# Substitutions in a Nanobody Against a Bacterial Cupin Type-2 Domain Protein

The target is a cupin type-2 domain-containing protein from Bacteria.

Target sequence: MPLVPTRRAGLAERRLITPEDSQHQNMVLIDADSGAEVELHPVSNSESFFILRGEVEVFGDGWSELLGPGDSCYFPPGMEHGARVPAGSAQFLIVFAPCGVSRAPEPPR

Starting nanobody, numbered sequentially along the chain: QVQLVETGGGLVQPGGSLRLSCTASGFTFSLTTMTWYRQAPGKQRELVAVIGAIRGRTNYTDSVRGRFTISRDNTKNMVYLQMNSLKPEDTAVYYCNVGGGDSWGQGTQVTVSS

Predicted starting complex, target first:
């Protein structure tokens, strides 16, 4: 149910589609406070973001972009990326495919 | 290495306007979200405005929304902050940077005084 609110200051995660529901994908809903950030990290599965409310800056090595409601982006497996909410709060979906496990409340390696 | 040079600050009366400029180098500017920050004496640096690289989305801290406008020119590697309806509480040194950047320019002083 609720999961990683303390893993990154100002982030809360609700798992909408879990590994128990599907081996093909996970879906999580993120609520993020202003200033919330996940540092650059690689993942073994793909990730797709879809912004529901507010603005989210997504970034990688040598690039960054500001996404807002209705925007999406896709990170293929192994692509290092991070996210932050520079101003205001935000809400966005993340889809992992194939299914994966979100990290526990610990910083990325 | 990232280099950032802020210009355009000055002394202005309340209600006045200023336009700040930032010249950026040492990274791929056209692919990078840019942010203006400010720091008043005795306070921590705070975000003022942010502008996306390609989609051009902007956002602002609440105290400046409707008065300040961030813009960019990717052909010149410049980001701007148009500041209108200035108030004494806008007095600060203004800085541009990337998100999470640890290299800072000298900033440009904005003083709003009657």
């Amino acid at each position: 149910m609720p999961l990683v609110p303390t893993r990154r200051a100002g982030l809360a995660e609700r798992r909408l589609i879990t590994p128990e529901d599907s081996q093909h994908q996970n879906m999580v809903l993120i609520d993020a406070d202003s200033g919330a950030e996940v540092e650059l990290h690689p993942v073994s599965n793909s990730e797709s973001f879809f912004i529901l409310r507010g603005e989210v800056e997504v970034f990688g090595d040598g690039w960054s972009e500001l996404l807002g409601p209705g925007d999406s982006c896709y990170f293929p497996p192994g692509m290092e990326h991070g996210a932050r909410v520079p101003a205001g709060s935000a809400q966005f979906l993340i889809v992992f495919a194939p299914c994966g496990v979100s990290r526990a409340p610990e910083p990325p390696r | 290495q990232v280099q950032l040079v802020e210009t355009g600050g000055g002394l202005v009366q309340p209600g006045g306007s200023l336009r700040l400029s930032c010249t950026a180098s040492g990274f791929t500017f056209s692919l990078t979200t840019m942010t203006w920050y400010r720091q008043a004496p005795g306070k921590q640096r705070e975000l003022v405005a942010v502008i996306g690289a390609i989609r051009g989305r902007t956002n602002y801290t609440d105290s400046v929304r409707g008065r300040f406008t961030i813009s960019r020119d990717n052909t010149k590697n410049m980001v701007y902050l148009q500041m209108n309806s200035l108030k004494p509480e806008d007095t600060a040194v203004y800085y541009c940077n990337v998100g999470g950047g640890d290299s800072w320019g000298q900033g440009t002083q904005v003083t709003v005084s009657s």

Every structure and every outcome here is computed: a structure prediction model's own confidence in the interface stands in for binding, and nothing is measured in the lab.

## Leu31 to His and Gly99 to Trp

The first mutant pairs Leu31 to His in CDR1 with Gly99 to Trp in CDR3. It is inferior to the starting design by the score, so the start remains the current lead. There, Leu31 packs against the target's Trp63 and shares a backbone-to-backbone hydrogen bond with its Ser64, while Gly99 only grazes Glu57 and Arg84. The mutant's contacts are too uncertain to read. Swapping a greasy side chain for a more polar one beside Trp63 may contribute.

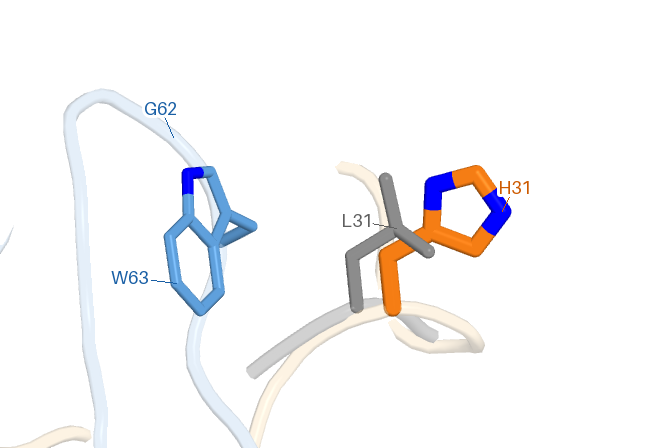
Leu31 to His near the target's Gly62 and Trp63, with the old side chain gray, the new one orange and the target's residues blue. Only one of the repeated predictions is pictured each time, with dashes for its possible hydrogen bonds; the text counts only contacts that most of the models share.

## Arg57 to Ile and Gly99 to Asn

Here Arg57 to Ile in CDR2 joins Gly99 to Asn in CDR3. The result is a large predicted loss, and the current lead stands. In the lead, Arg57 forms a salt bridge with the target's Asp71, hydrogen-bonds to the backbone of Pro69, and lies against Leu66, Leu67 and Gly68. The model does not place the new side chains reliably. Ile has no charge to offer Asp71, a likely part of the loss.

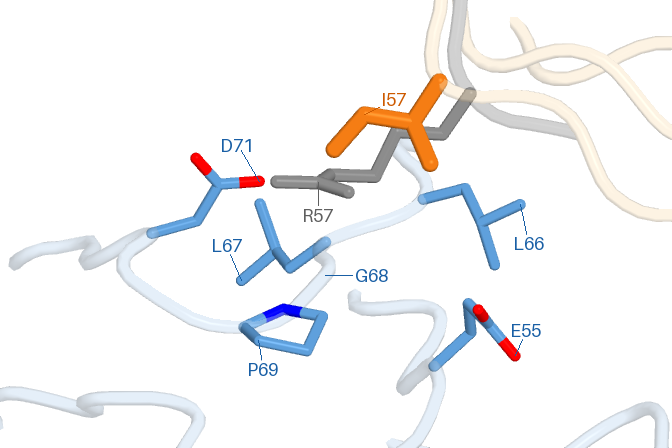
Arg57 to Ile, drawn with the target's Glu55, Leu66, Leu67, Gly68, Pro69 and Asp71.

## Thr33 to Glu and Gly99 to Met

This mutant carries Thr33 to Glu in CDR1 and Gly99 to Met in CDR3. It scores far below the current lead, which is kept. Thr33 sits against the target's Glu57 and Ser64; its side chain hydrogen-bonds to the backbone of Glu65 and Leu66, and its own backbone bonds to Ser64. No dependable replacement contacts emerge. A negative charge next to Glu57 is probably unwelcome, though the Met may also matter.

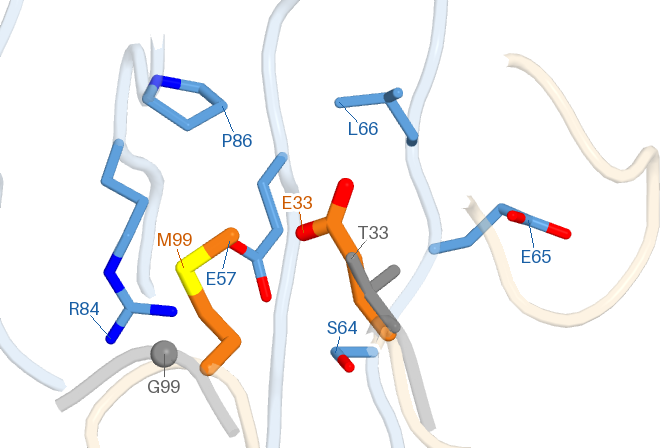
Thr33 to Glu and Gly99 to Met, laid onto the earlier design's pose, with the target's Glu57, Ser64, Glu65, Leu66, Arg84 and Pro86.

## Arg55 to Thr and Arg57 to Lys

Both substitutions fall in CDR2: Arg55 to Thr and Arg57 to Lys. By the score the mutant is much inferior, and the current lead is unchanged. Arg55 and Arg57 each make a salt bridge with the target's Asp71, and Arg55 also hydrogen-bonds to the backbone of Ser72. The mutant's interface cannot be read with confidence. Thr removes one positive charge facing Asp71, which plausibly hurts; whether Lys57 alone would be tolerated stays open.

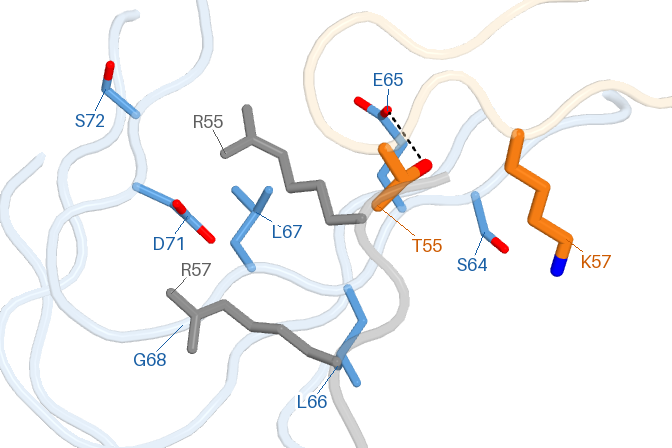
Arg55 to Thr and Arg57 to Lys, with the target's Ser64, Glu65, Leu66, Leu67, Gly68, Asp71 and Ser72.

## Thr33 to Ser and Gly52 to Glu

The next mutant combines Thr33 to Ser in CDR1 with Gly52 to Glu in CDR2. A large predicted loss follows, and the current lead holds. Ser keeps the hydroxyl that Thr33 uses to reach the target's backbone at Glu65 and Leu66. Gly52 lies close to those same two residues but touches them only lightly. The new contacts are unresolved. A negative side chain brought near the target's Glu65 is the likelier problem, but the pair does not prove it.

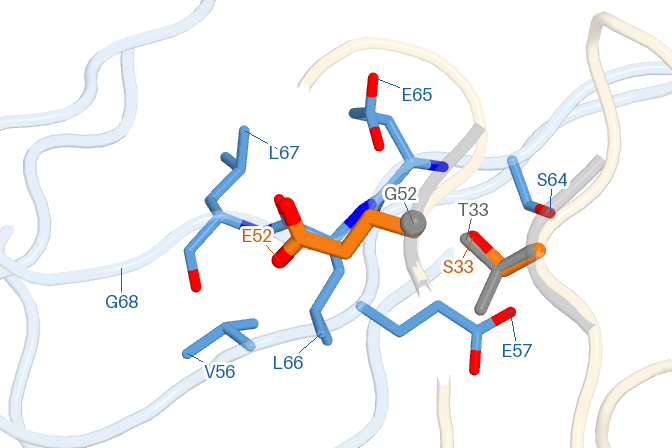
Thr33 to Ser and Gly52 to Glu, laid onto the earlier design's pose, with the target's Val56, Glu57, Ser64, Glu65, Leu66, Leu67 and Gly68.

## Ala53 to Tyr and Ile54 to Asp

Two neighbors in CDR2 change together, Ala53 to Tyr and Ile54 to Asp. The mutant scores far below the current lead, which carries on. In the lead, both residues hydrogen-bond through their backbones to the target's Glu65. The prediction gives no firm position for either new side chain. Asp puts a negative charge close to Glu65, so repulsion is one plausible cause; the bulk of Tyr is not tested separately.

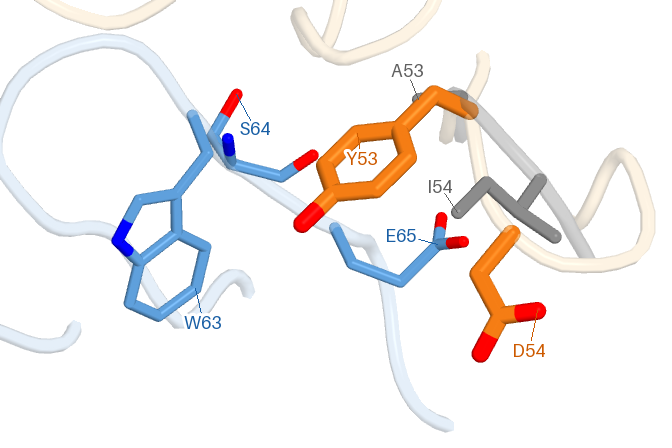
Ala53 to Tyr and Ile54 to Asp, laid onto the earlier design's pose, with the target's Trp63, Ser64 and Glu65.

## Leu31 to Gln and Gly99 to Asp

Leu31 to Gln in CDR1 is tried with Gly99 to Asp in CDR3. The outcome is a predicted loss, and the current lead is retained. Leu31 again gives up its packing on the target's Trp63, this time to a polar amide, and the model offers no clear picture of what replaces it. Poorer packing against that aromatic ring is a reasonable inference, though the Asp at position 99 could share the blame.

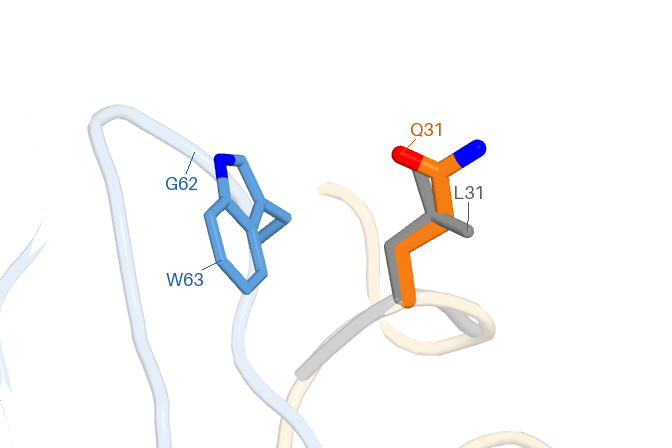
Leu31 to Gln beside the target's Gly62 and Trp63.

## Ala53 to Pro and Arg57 to Met

This CDR2 pair is Ala53 to Pro and Arg57 to Met. It is far inferior by the score, leaving the current lead in place. Ala53 contributes a backbone hydrogen bond to the target's Glu65, and Arg57 contributes its salt bridge to Asp71 and its packing along Leu66, Leu67 and Gly68. Nothing in the mutant's interface is well defined. Met is long but uncharged, so losing the pairing with Asp71 probably counts.

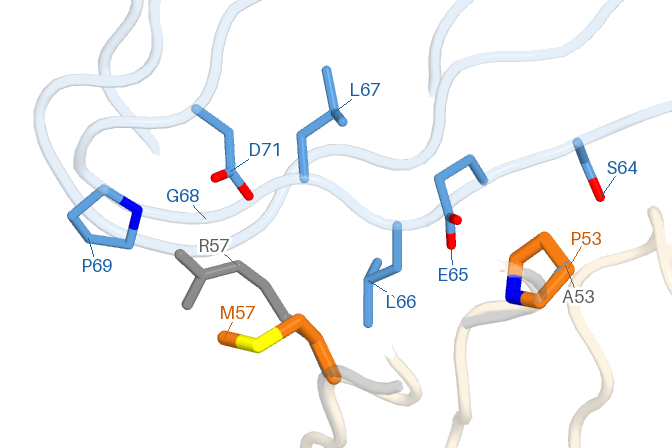
Arg57 to Met and Ala53 to Pro, laid onto the earlier design's pose, with the target's Ser64, Glu65, Leu66, Leu67, Gly68, Pro69 and Asp71.

## Thr33 to Val and Gly99 to Ser

Thr33 to Val in CDR1 accompanies Gly99 to Ser in CDR3. The mutant suffers a large predicted loss, and the current lead stays. Val is close to Thr in size but has no hydroxyl, so it cannot make the side-chain hydrogen bonds to the target's backbone at Glu65 and Leu66. That missing polarity is the natural suspect, although the predicted contacts are too vague to confirm it.

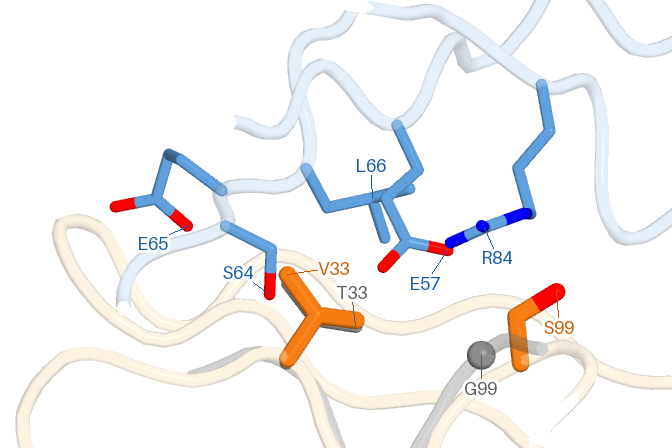
Thr33 to Val and Gly99 to Ser, laid onto the earlier design's pose, with the target's Glu57, Ser64, Glu65, Leu66 and Arg84.

## Thr33 to Tyr and Ile54 to Ser

Thr33 to Tyr in CDR1 comes with Ile54 to Ser in CDR2. Its score is far below that of the current lead, which goes forward unchanged. Tyr has a hydroxyl, as Thr does, but on a much larger side chain, and Thr33 is in close contact with the target's Glu57 and Ser64. Excess size is a fair guess, with Ser54 an unseparated second factor and the new contacts undetermined.

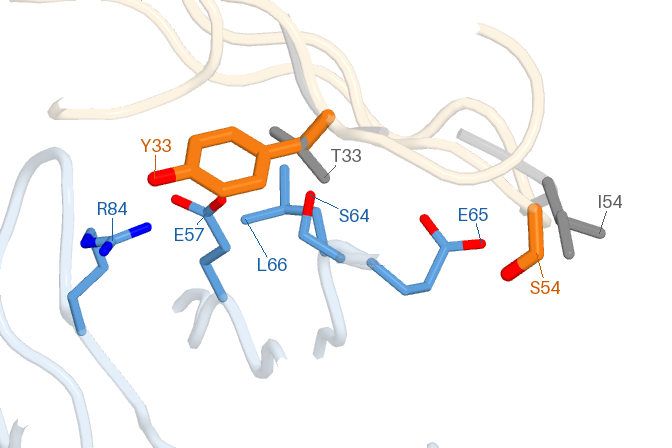
Thr33 to Tyr and Ile54 to Ser, laid onto the earlier design's pose, with the target's Glu57, Ser64, Glu65, Leu66 and Arg84.

## Thr32 to Ile and Asn59 to Val

Thr32 to Ile in CDR1 is paired with Asn59 to Val in CDR2. The mutant is superior by the score and becomes the current lead, carrying both substitutions. Ile32 now packs on the target's Gly62 and Trp63, where Thr32 made only slight contact. Val59 gives up a hydrogen bond to Glu55 but still packs there and adds Leu66. Arg57 loses its bond to the backbone of Pro69. Greater nonpolar contact probably helps, with credit shared.

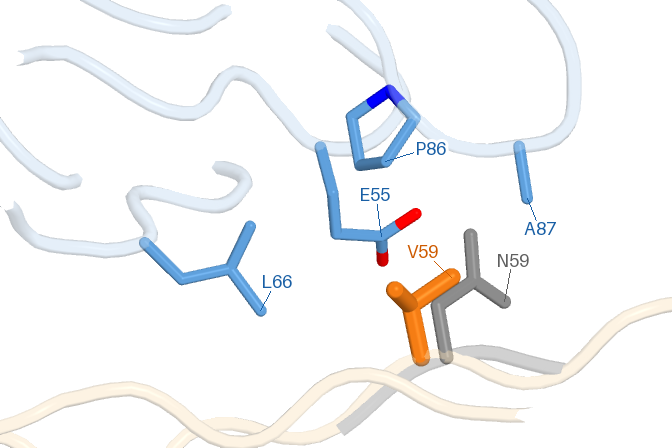
Asn59 to Val, with the target's Glu55, Leu66, Pro86 and Ala87.

## Thr33 to Ala and Arg57 to Tyr

On the new lead, Thr33 to Ala in CDR1 is combined with Arg57 to Tyr in CDR2. A large predicted loss results, and the lead with Ile32 and Val59 remains. Ala33 lacks the hydroxyl that reaches the target's Glu65 backbone, and Tyr57 lacks the positive charge that pairs with Asp71. Either deficit could matter. The mutant's own contacts are not reliably predicted, so the two cannot be weighed.

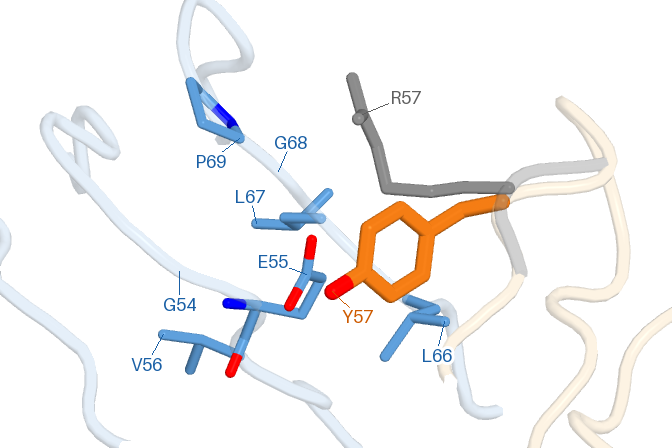
Arg57 to Tyr, laid onto the earlier design's pose, with the target's Gly54, Glu55, Val56, Leu66, Leu67, Gly68 and Pro69.

## Ile54 to Val and Gly99 to Lys

Ile54 to Val in CDR2 is joined by Gly99 to Lys in CDR3. The mutant scores level with the current lead, so neither substitution is carried forward. Val54 preserves the backbone hydrogen bond to the target's Glu65. Lys99 gains a salt bridge with Glu37 and packs on Phe59 and Arg84. These look like useful additions, yet the score does not move; the like charge of the target's Arg84 may offset them.

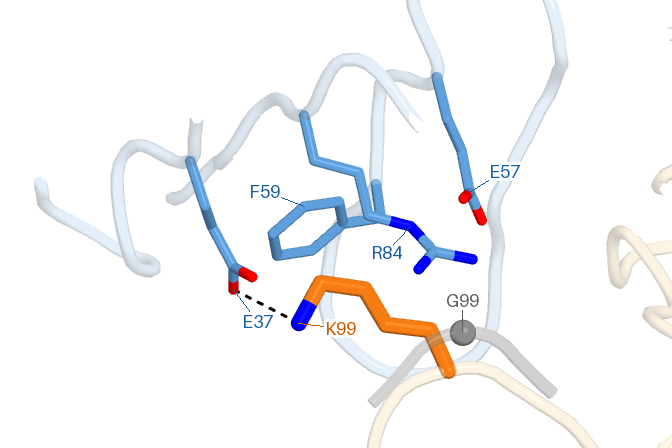
Gly99 to Lys, with the target's Glu37, Glu57, Phe59 and Arg84.

## Arg57 to Asp and Gly99 to Trp

Arg57 to Asp in CDR2 is tested with Gly99 to Trp in CDR3. The predicted loss is large, and the current lead is untouched. The charge at position 57 is reversed: where Arg57 attracts the target's Asp71, an Asp should repel it. That is the simplest explanation, but Trp99 changes at the same time and the model settles on no clear contacts for either.

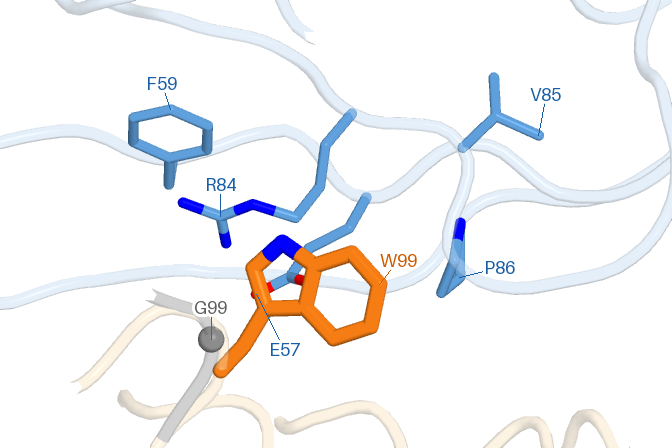
Gly99 to Trp, laid onto the earlier design's pose, with the target's Glu57, Phe59, Arg84, Val85 and Pro86.

## Ile32 to Trp and Thr33 to Ser

Adjacent CDR1 residues change here, Ile32 to Trp and Thr33 to Ser. The mutant scores above the current lead and replaces it, keeping Val59. Trp32 packs on the target's Gly62, Trp63 and Ser64 and hydrogen-bonds to the backbone of Gly62. Ser33 keeps backbone bonds to Ser64, while its side chain now bonds to Glu57 and Ser64. The larger aromatic surface of Trp is a likely help, though Ser33 is not isolated from it.

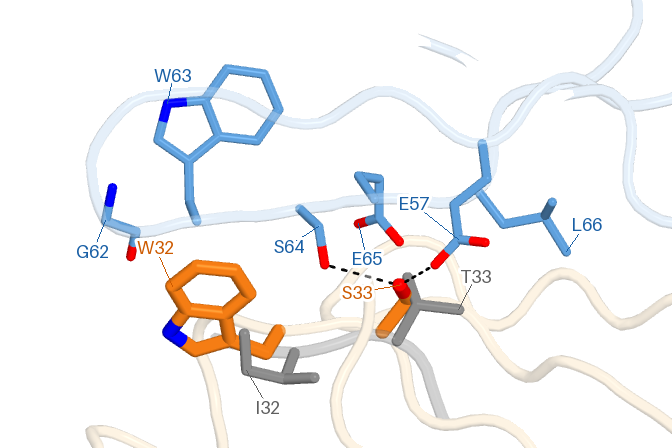
Thr33 to Ser and Ile32 to Trp, with the target's Glu57, Gly62, Trp63, Ser64, Glu65 and Leu66.

## Gly99 to Phe and Gly100 to Arg

Two CDR3 glycines are substituted, Gly99 to Phe and Gly100 to Arg. The result is a predicted gain, and both join the current lead. Phe99 packs on the target's Glu37, Phe59 and Arg84, where Gly99 barely made contact. Arg100 forms a salt bridge with Glu37. Ser33 also shifts its side-chain bonds from Glu57 and Ser64 to the backbone of Glu65 and Leu66. Aromatic packing and opposite charge both suit this patch, but their shares are unknown.

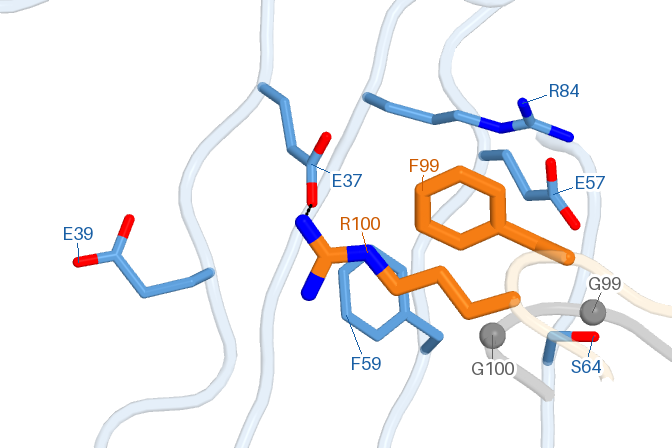
Gly99 to Phe and Gly100 to Arg, with the target's Glu37, Glu39, Glu57, Phe59, Ser64 and Arg84.

## Gly52 to Ala and Thr58 to Ala

Gly52 to Ala and Thr58 to Ala both lie in CDR2. The mutant is far inferior by the score, so the current lead persists. Ala52 actually gains packing on the target's Leu66, and Ala58 touches Glu55 and Leu66 as lightly as Thr58 does. Ser33 trades its side-chain bonds to the backbone of Glu65 and Leu66 for bonds to Glu57 and Ser64. These modest shifts do not explain so large a drop.

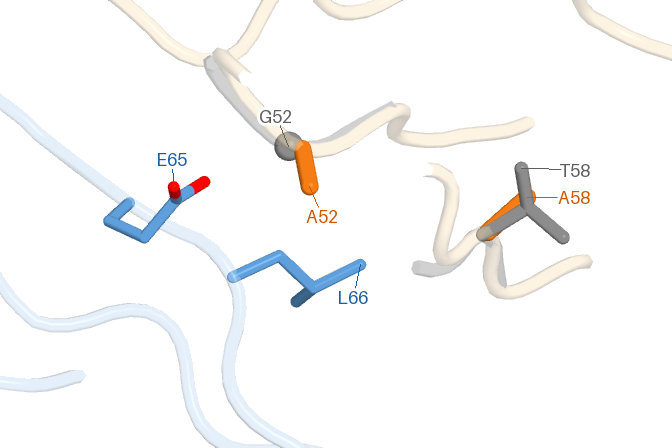
Gly52 to Ala and Thr58 to Ala, with the target's Glu65 and Leu66.

## Ser33 to Asp and Gly52 to Lys

Ser33 to Asp in CDR1 is combined with Gly52 to Lys in CDR2. It brings a large predicted loss, and the current lead is kept. Ser33 packs on the target's Ser64 and hydrogen-bonds to the backbone of Glu65 and Leu66. Asp33 would put a negative charge near Glu57 and Glu65, a plausible source of repulsion. Lys52 may contribute too, and the new contacts remain unclear.

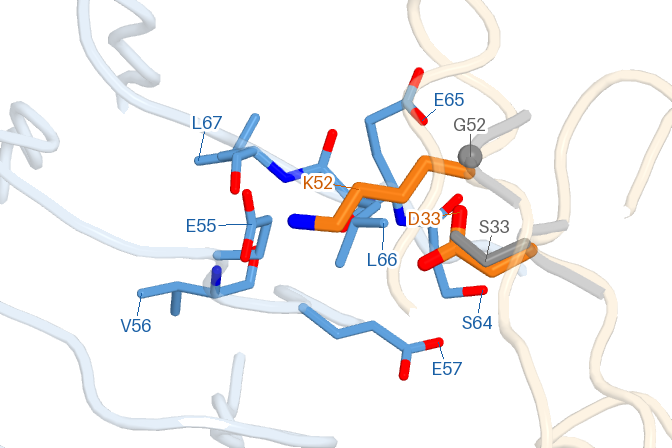
Ser33 to Asp and Gly52 to Lys, laid onto the earlier design's pose, with the target's Glu55, Val56, Glu57, Ser64, Glu65, Leu66 and Leu67.

## The final design

The best design overall carries Trp32, Ser33, Val59, Phe99 and Arg100, and scores far above the start.

Final nanobody sequence: QVQLVETGGGLVQPGGSLRLSCTASGFTFSLWSMTWYRQAPGKQRELVAVIGAIRGRTVYTDSVRGRFTISRDNTKNMVYLQMNSLKPEDTAVYYCNVFRGDSWGQGTQVTVSS

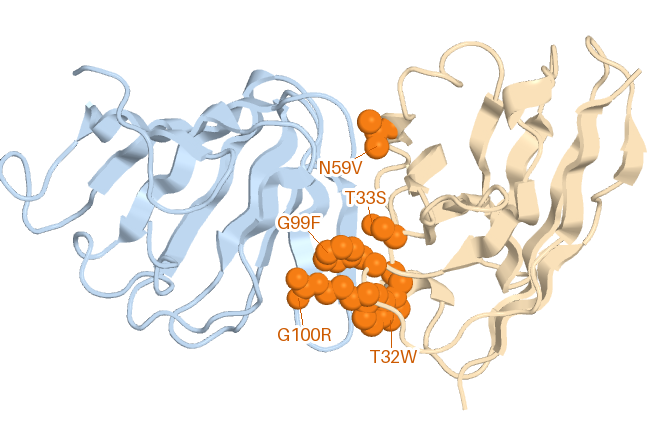
The whole final complex, with the target pale blue, the binder pale orange and the side chains that differ from the start as orange spheres.

## What this target wants from a binder

The predictions favor a nonpolar CDR1 tip against the target's Trp63: Leu at 31 and a large aromatic, Trp, at 32. Position 33 wants a small side chain with a hydroxyl. Thr and Ser both serve, while acidic, bulky or hydroxyl-free replacements all came with large losses, always alongside a second change.

In CDR2, keep Arg55 and Arg57 facing Asp71. Every mutant that replaced Arg57 fell sharply, and the one that replaced Arg55 changed both. Gly52 is best left alone, since Glu, Ala and Lys there all accompanied large losses. Keep Ala53, and Ile or perhaps Val at 54, whose backbones bond to Glu65. Val59 appears to suit the surface near Leu66, though it was tested only with Ile32.

In CDR3, Phe99 with Arg100 suits the patch formed by Glu37, Phe59 and Arg84. Other choices at 99 brought no gain, but their partners changed too. Above all, the predictions advise against adding negative charge near the target's Glu57 and Glu65 or removing positive charge near Asp71.